# A nanobody against holo-[acyl-carrier-protein] synthase

The starting design was a 113-residue nanobody (VHH), modelled with its CDR2, CDR3 and one framework face against holo-[acyl-carrier-protein] synthase from Abyssicoccus albus.

Target sequence: MIVGVGTDITTVSRFERIIEKNARFAAKILTPSELSVYNDKKGMNQLQYLAGRFAVKEAVAKAFGTGIGELNFQHIECLNNELGAPIVNVINNRIDSRYHNLMIHASISHNEDQVVAFVVIEEECVE

Starting nanobody: QVQLQESGGGLVQAGGSLRLSCAASGNNVSKNNMGWYRQAPGKEREFVAAIFRDDSTNYADSVKGRFTISRDNAKNTVYLQMNSLKPEDTAVYYCASLNNGYWGQGTQVTVSS

All structures and effects were computed rather than measured, each effect resting on how a predicted interface was rated. Numbering is sequential along each chain and follows no antibody scheme.

CDR2 covered the target's Leu79 to Glu82 and Ile87, while CDR3 met target Val88, Asn89 and the stretch from His100 to Ile104. In the framework, Tyr37 hydrogen-bonded to target Glu77 and Asn89, Phe47 lay against target Ser33 and Leu79, and Trp103 rested on target Ile91. Each candidate was made from the best design so far, the incumbent, and compared with it. All mutations were in the binder.

## CDR2 and CDR3 along the target's strands

Candidate 1 carried F52W/S97G/N100Y. Binder Phe52 had covered target Leu79, Asn80, Asn81 and Ile87; in CDR3, Ser97 had no stable partner and Asn100 shared a backbone hydrogen bond with target Leu102. The predicted effect on binding was neutral, and the starting design stayed. The tryptophan covered much the same patch, and the tyrosine lay on target Met103 without the backbone bond. Binder Tyr102 gained a hydrogen bond to target Glu124, so gains and losses may have cancelled.

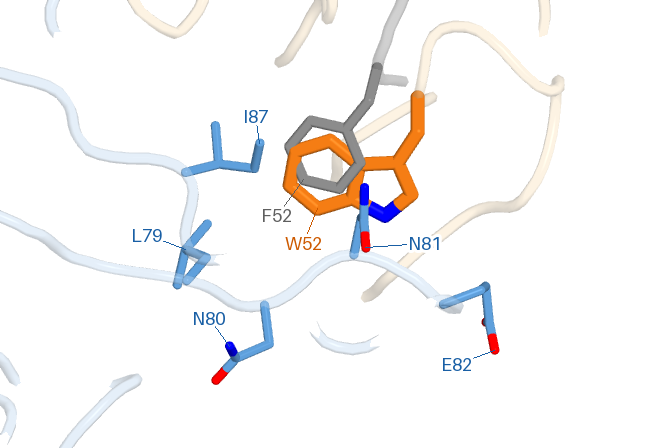
F52W, with the old side chain gray, the new one orange, and target Leu79 to Glu82 and Ile87 blue. The close-ups each come from a single predicted structure, whose polar contacts are dashed; only those that persist from model to model count as bonds in the text.

Candidate 2, F52N/L98S/N99W, changed the same CDR2 ring, binder Leu98 on target Asn89, and binder Asn99, which hydrogen-bonded to the backbone of target Val88 and Ile104. Predicted affinity was greatly diminished versus the incumbent. The nanobody could not be placed reliably, perhaps because two hydrophobic contacts and a small hydrogen-bonding amide went at once.

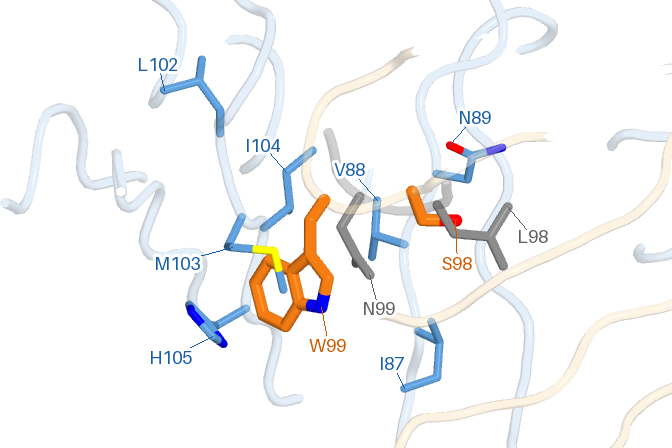
L98S/N99W laid onto the incumbent's pose, near target Val88, Asn89 and Ile104.

Candidate 3, F52Y/N99V/N100R, added a hydroxyl to that ring and replaced both CDR3 asparagines that bonded to the target backbone. Its affinity was estimated to be lower than the incumbent's. Its placement was uncertain, but valine's inability to form side-chain hydrogen bonds may have contributed.

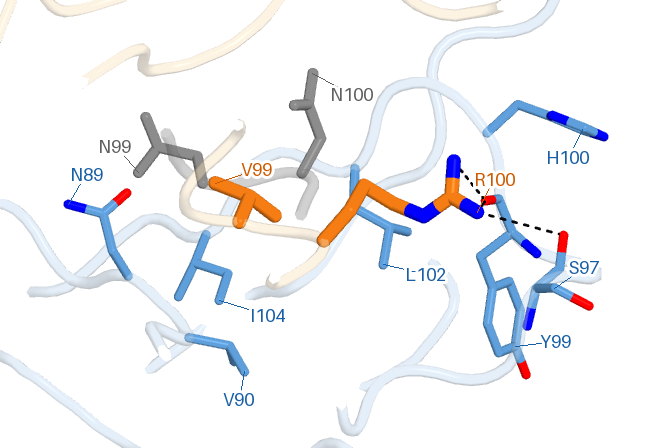
N99V/N100R with target Asn89, His100, Leu102 and Ile104.

Candidate 4 was D54L/S56V/N100D. In CDR2, Asp54 had grazed target Asn81 and Leu83, and Ser56 had rested on target Glu82; binder Asn100 had paired with target Leu102. The computed effect on binding was strongly detrimental. No dependable pose emerged. Possibly valine suited the glutamate poorly, or CDR3 did not tolerate the added charge.

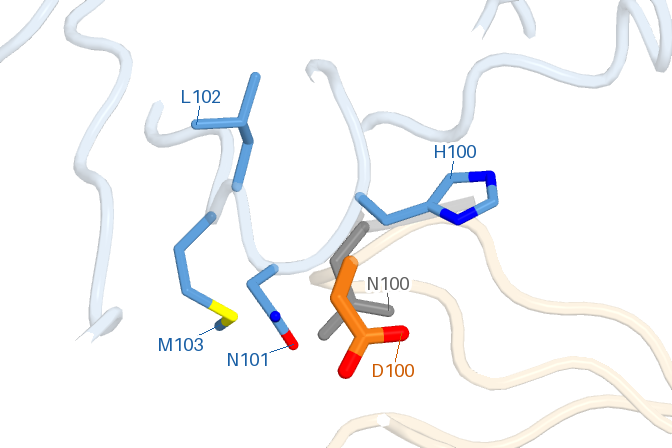
N100D superposed on the incumbent's pose, beside target His100 to Met103.

## CDR1 and the flanks of the contact loops

Candidate 5, N33L/T57H, altered CDR1's Asn33, which touched target Ile87, and CDR2's Thr57, which had no lasting contact. Modelled affinity fell far below the incumbent's. The binding mode was unresolved, and the contacts did not explain the loss, since leucine would ordinarily suit an isoleucine neighbour.

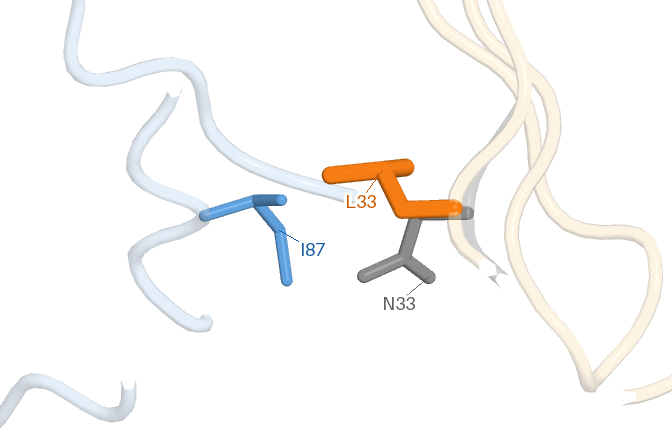
N33L laid onto the incumbent's pose, next to target Ile87.

Candidate 6 combined F52I/S56R/N99F/Y102Q. Besides the residues facing target Leu79, Glu82 and Val88, it changed binder Tyr102, which lay on target His100 and hydrogen-bonded to target Asn101. Its affinity was estimated to be much lower than the incumbent's. No trustworthy arrangement was found; any attraction between arginine and target Glu82 was presumably outweighed by losing the original rings and amide.

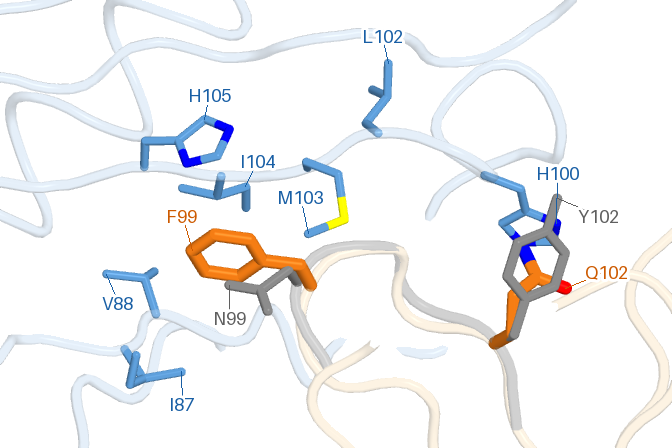
N99F/Y102Q overlaid on the incumbent's pose, with target Val88, His100 and Ile104.

Candidate 7, D54E/T57P/L98K/N100D, changed two peripheral CDR2 residues and the CDR3 contacts with target Asn89 and Leu102. The predicted effect on binding was severely detrimental. The complex was poorly defined. Proline may have distorted CDR2, and the new CDR3 charges may have been costly to bury.

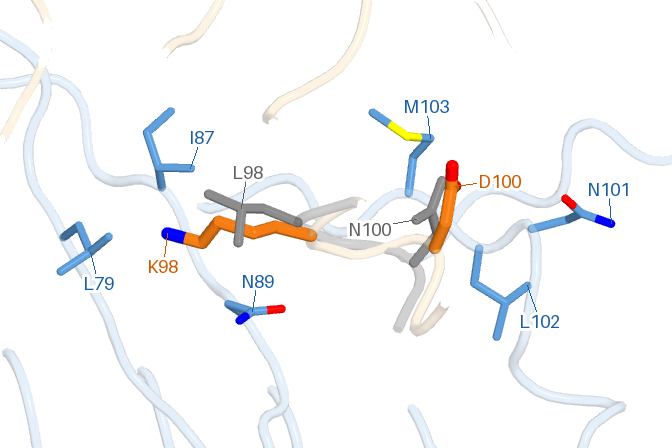
L98K/N100D placed in the incumbent's pose, near target Ile87, Asn89 and Leu102.

Candidate 8, T57N/N99T, exchanged the non-contacting CDR2 threonine and the asparagine bridging target Val88 and Ile104. Expected affinity dropped sharply from the incumbent's. The pose was unreliable. Threonine is polar but shorter and branched, and may not have reached the same backbone groups, although T57N could also have been responsible.

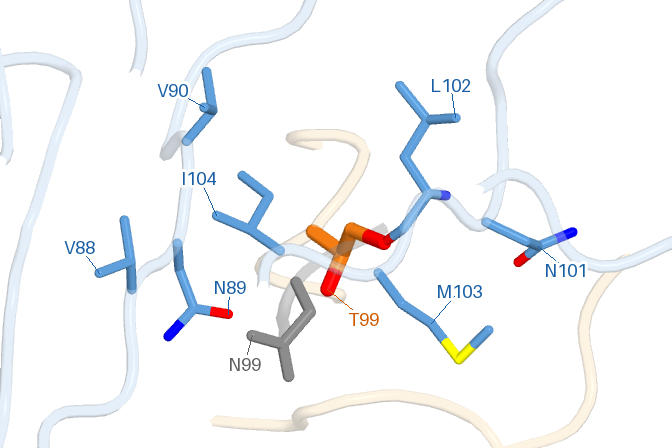
N99T among target Val88, Asn89, Leu102 and Ile104.

## The target's loops around Glu82 and Asn101

Candidate 9, S56H/L98N/Y102N, replaced the side chains lying against target Glu82, Asn89, and His100 and Asn101. Its affinity was estimated to be far below the incumbent's. It found no settled position, suggesting that small amides could not supply the packing of leucine and tyrosine.

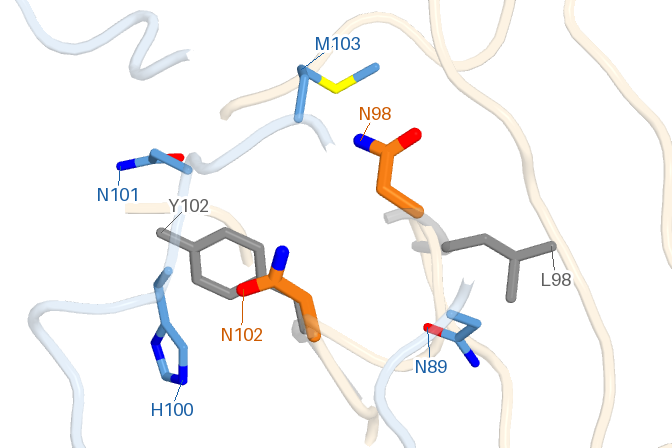
L98N/Y102N laid onto the incumbent's pose, with target Asn89, His100, Asn101 and Met103.

Candidate 10, F52E/D54Q/N99F/Y102Q, altered CDR2 beside target Leu79 and Leu83, and CDR3 where it bonded to target Val88, Ile104 and Asn101. The modelled effect on binding was strongly detrimental. New contacts could not be assigned, but a carboxylate was probably a poor match for target Leu79 and Ile87.

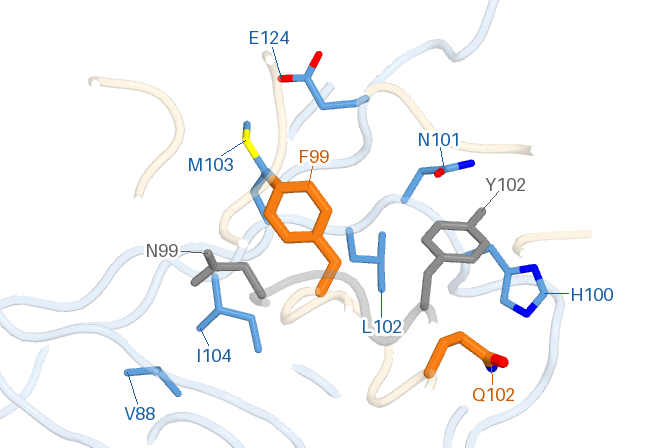
N99F/Y102Q with target Val88, Asn101, Ile104 and Glu124.

Candidate 11, D54R/S56G/N99R/Y102L, changed the CDR2 residues near target Leu83 and Glu82 and the same CDR3 hydrogen-bonding pair. Predicted affinity was much diminished versus the incumbent. With no credible pose, the loops' contributions could not be separated, though lost CDR3 hydrogen bonds were a plausible cause.

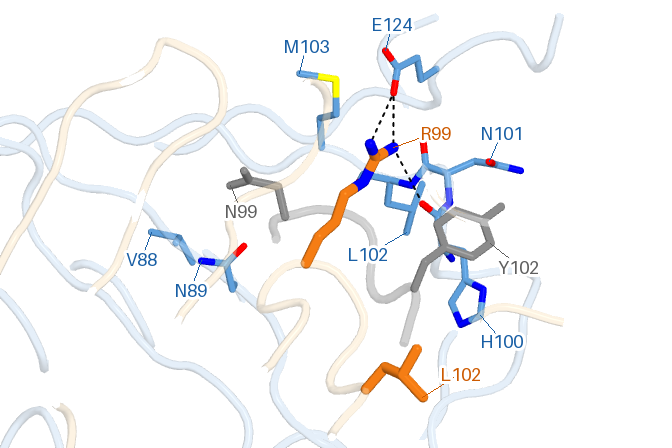
N99R/Y102L with target Val88, Asn89, His100 and Asn101.

Candidate 12, F52W/R53E/D54R, was confined to CDR2, where Phe52 had covered the target's Leu79 and Ile87 patch, Arg53 had no regular partner, and Asp54 had skimmed target Asn81 and Leu83. Its affinity was estimated to be much higher than the incumbent's, and all three mutations were carried forward.

Binder Trp52 now reached target Glu82, which binder Glu53 only brushed. The new arginine lay along target Glu82 and Leu83, and both it and binder Ser56 hydrogen-bonded to that glutamate. Binder Tyr102 gained a bond to target Glu124, while binder Tyr37 lost its bond to target Asn89. A long cationic side chain likely suited this acidic loop better than aspartate, although no mutation was isolated. D54R had also appeared in candidate 11, so any benefit apparently depended on its companions.

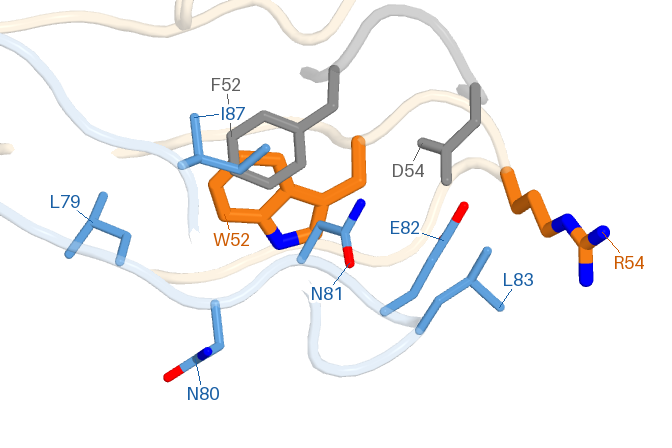
F52W/D54R against target Leu79 to Leu83 and Ile87.

## CDR1 and CDR3 near target Ile87 and Met103

Candidate 13 was N33D/S56T/N99S/Y102S. In the new incumbent, Asn33 lightly touched target Ile87, Ser56 bonded to target Glu82, Asn99 used its backbone to bond to target Asn89 and Ile104, and Tyr102 met target Asn101 and Glu124. The computed effect on binding was heavily detrimental. The nanobody's position was uncertain; the serines were perhaps too small to support CDR3 against the target.

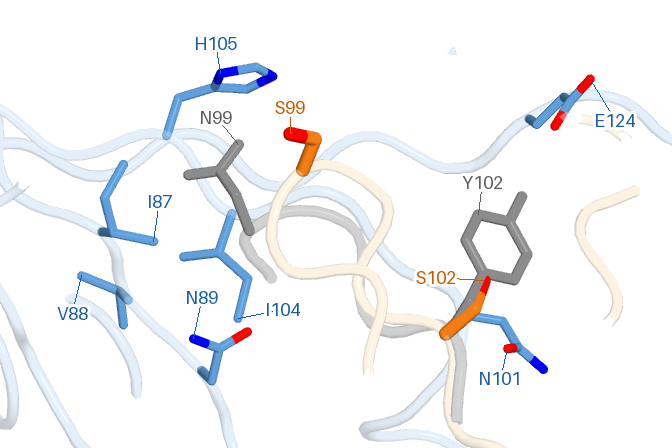
N99S/Y102S overlaid on the incumbent's pose, near target Ile87, Asn101, Ile104 and Glu124.

Candidate 14, N32K/N100Y, changed a CDR1 residue without a stable contact and binder Asn100, by then resting on target Met103. Predicted affinity improved over the incumbent, and both mutations were kept. Binder Tyr100 lay against target Met103 and Glu124 and made a backbone hydrogen bond with target Leu102, while binder Trp52 added contact with target Asn80. The lysine found no partner, so the ring's broader surface was the likelier, though unproven, cause.

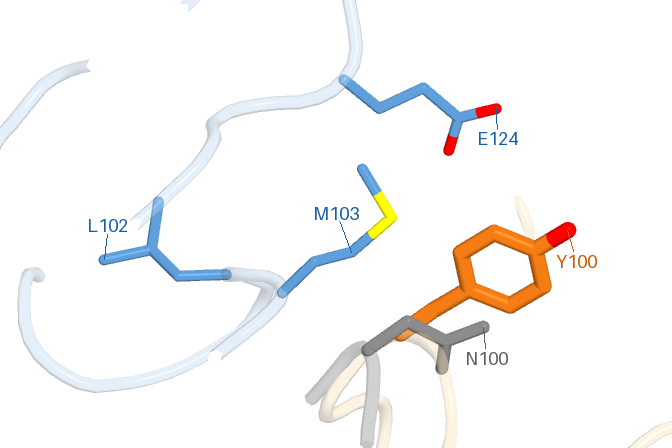
N100Y with target Leu102, Met103 and Glu124.

## Around the target's Glu82 and Glu124

Candidate 15, R54L/S56D/L98F, replaced the two CDR2 residues bonded to target Glu82 and the leucine on target Asn89. Its affinity was estimated to be far lower than the incumbent's. Binder Leu54 touched only target Leu83, and binder Asp56 put a negative charge beside target Glu82, which lost contact with binder Trp52. Repulsion and the missing arginine probably outweighed the phenylalanine's added contact with target Ile87.

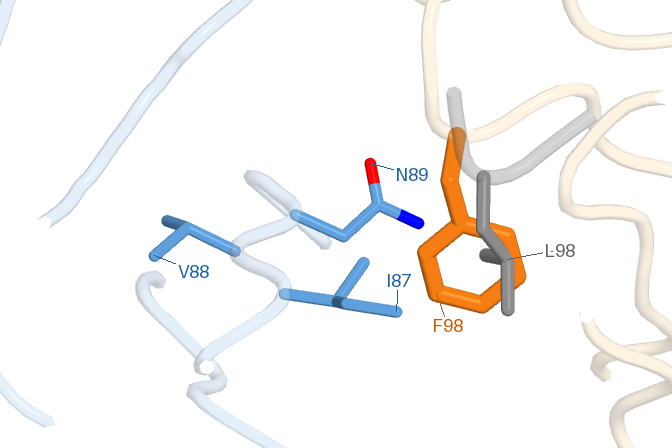
L98F beside target Ile87, Val88 and Asn89.

Candidate 16, W52R/Y100K, exchanged the ring spanning target Leu79 to Glu82 and Ile87 and the ring on target Met103 and Glu124. The predicted effect on binding was strongly detrimental. No convincing complex formed, suggesting that positive charge near the glutamates could not replace aromatic packing.

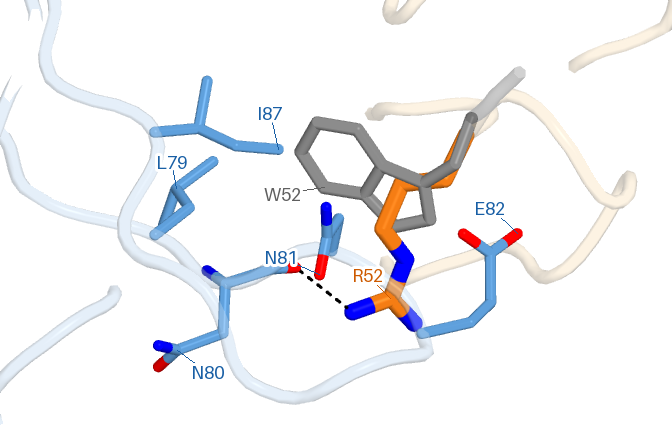
W52R with target Leu79 to Glu82 and Ile87.

Candidate 17 carried N27K/S56G/N58T/S97G. Binder Asn27 and Ser97 had lacked stable contacts, binder Ser56 had leaned on target Glu82 and bonded to it through its backbone, and binder Asn58 had just reached target Asn80. Modelled affinity improved over the incumbent, and all four mutations were kept.

CDR1's Lys27 formed a salt bridge with target Glu124, and binder Gly56 preserved the backbone bond; binder Thr58 and Gly97 added no contacts. Framework Tyr37 and Glu44 gained hydrogen bonds to target Asn89 and Asn93, respectively, while binder Tyr100 lost its bond to target Leu102. The salt bridge plausibly helped but was not tested alone.

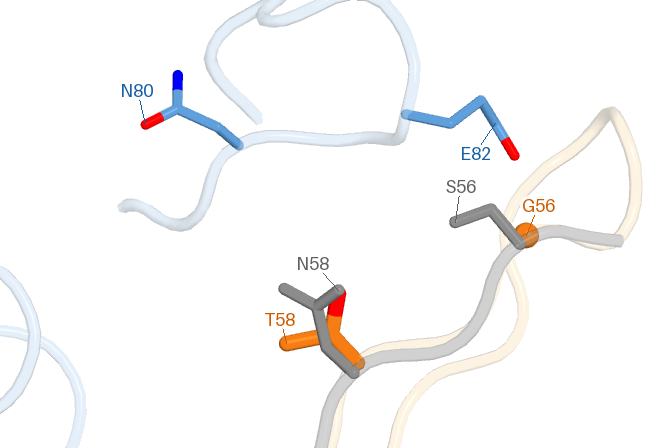
S56G/N58T with target Asn80 and Glu82.

## The whole interface

Candidate 17 was the best design overall, with predicted binding far better than the start's. It carried N27K/N32K/F52W/R53E/D54R/S56G/N58T/S97G/N100Y.

Final nanobody: QVQLQESGGGLVQAGGSLRLSCAASGKNVSKKNMGWYRQAPGKEREFVAAIWERDGTTYADSVKGRFTISRDNAKNTVYLQMNSLKPEDTAVYYCAGLNYGYWGQGTQVTVSS

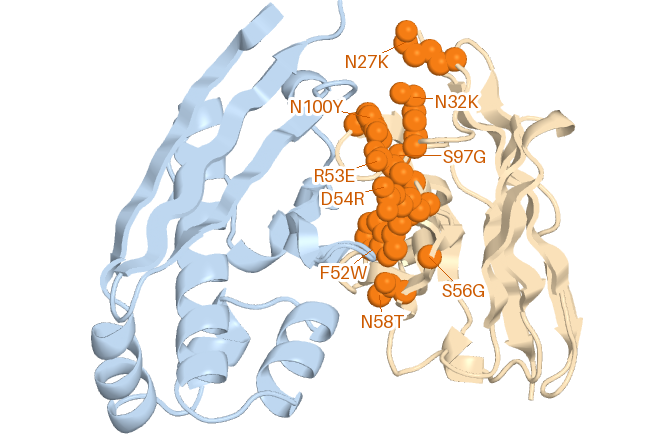
The final complex, with the target pale blue, the binder pale orange, and side chains that differ from the start as orange spheres.

The predictions favored tryptophan or phenylalanine at binder position 52, over target Leu79 and Ile87, and tyrosine at binder position 100, on target Met103. They also favored long basic side chains by the acidic loops: binder Arg54 at target Glu82 and binder Lys27 at target Glu124. Binder position 56 did best with serine or glycine. Framework Tyr37, Phe47 and Trp103 supplied further aromatic contacts and were never varied.

In CDR3, the predictions favored keeping Leu98 on target Asn89, the compact Asn99 against the target backbone, and Tyr102 within hydrogen-bonding reach of target Glu124. Every candidate that replaced one of these, or binder Asn33 or Thr57, fared worse, as did those with a charge at binder position 52 or 100 or an acid at 56. Because mutations always came in groups, these preferences were inferred from combinations.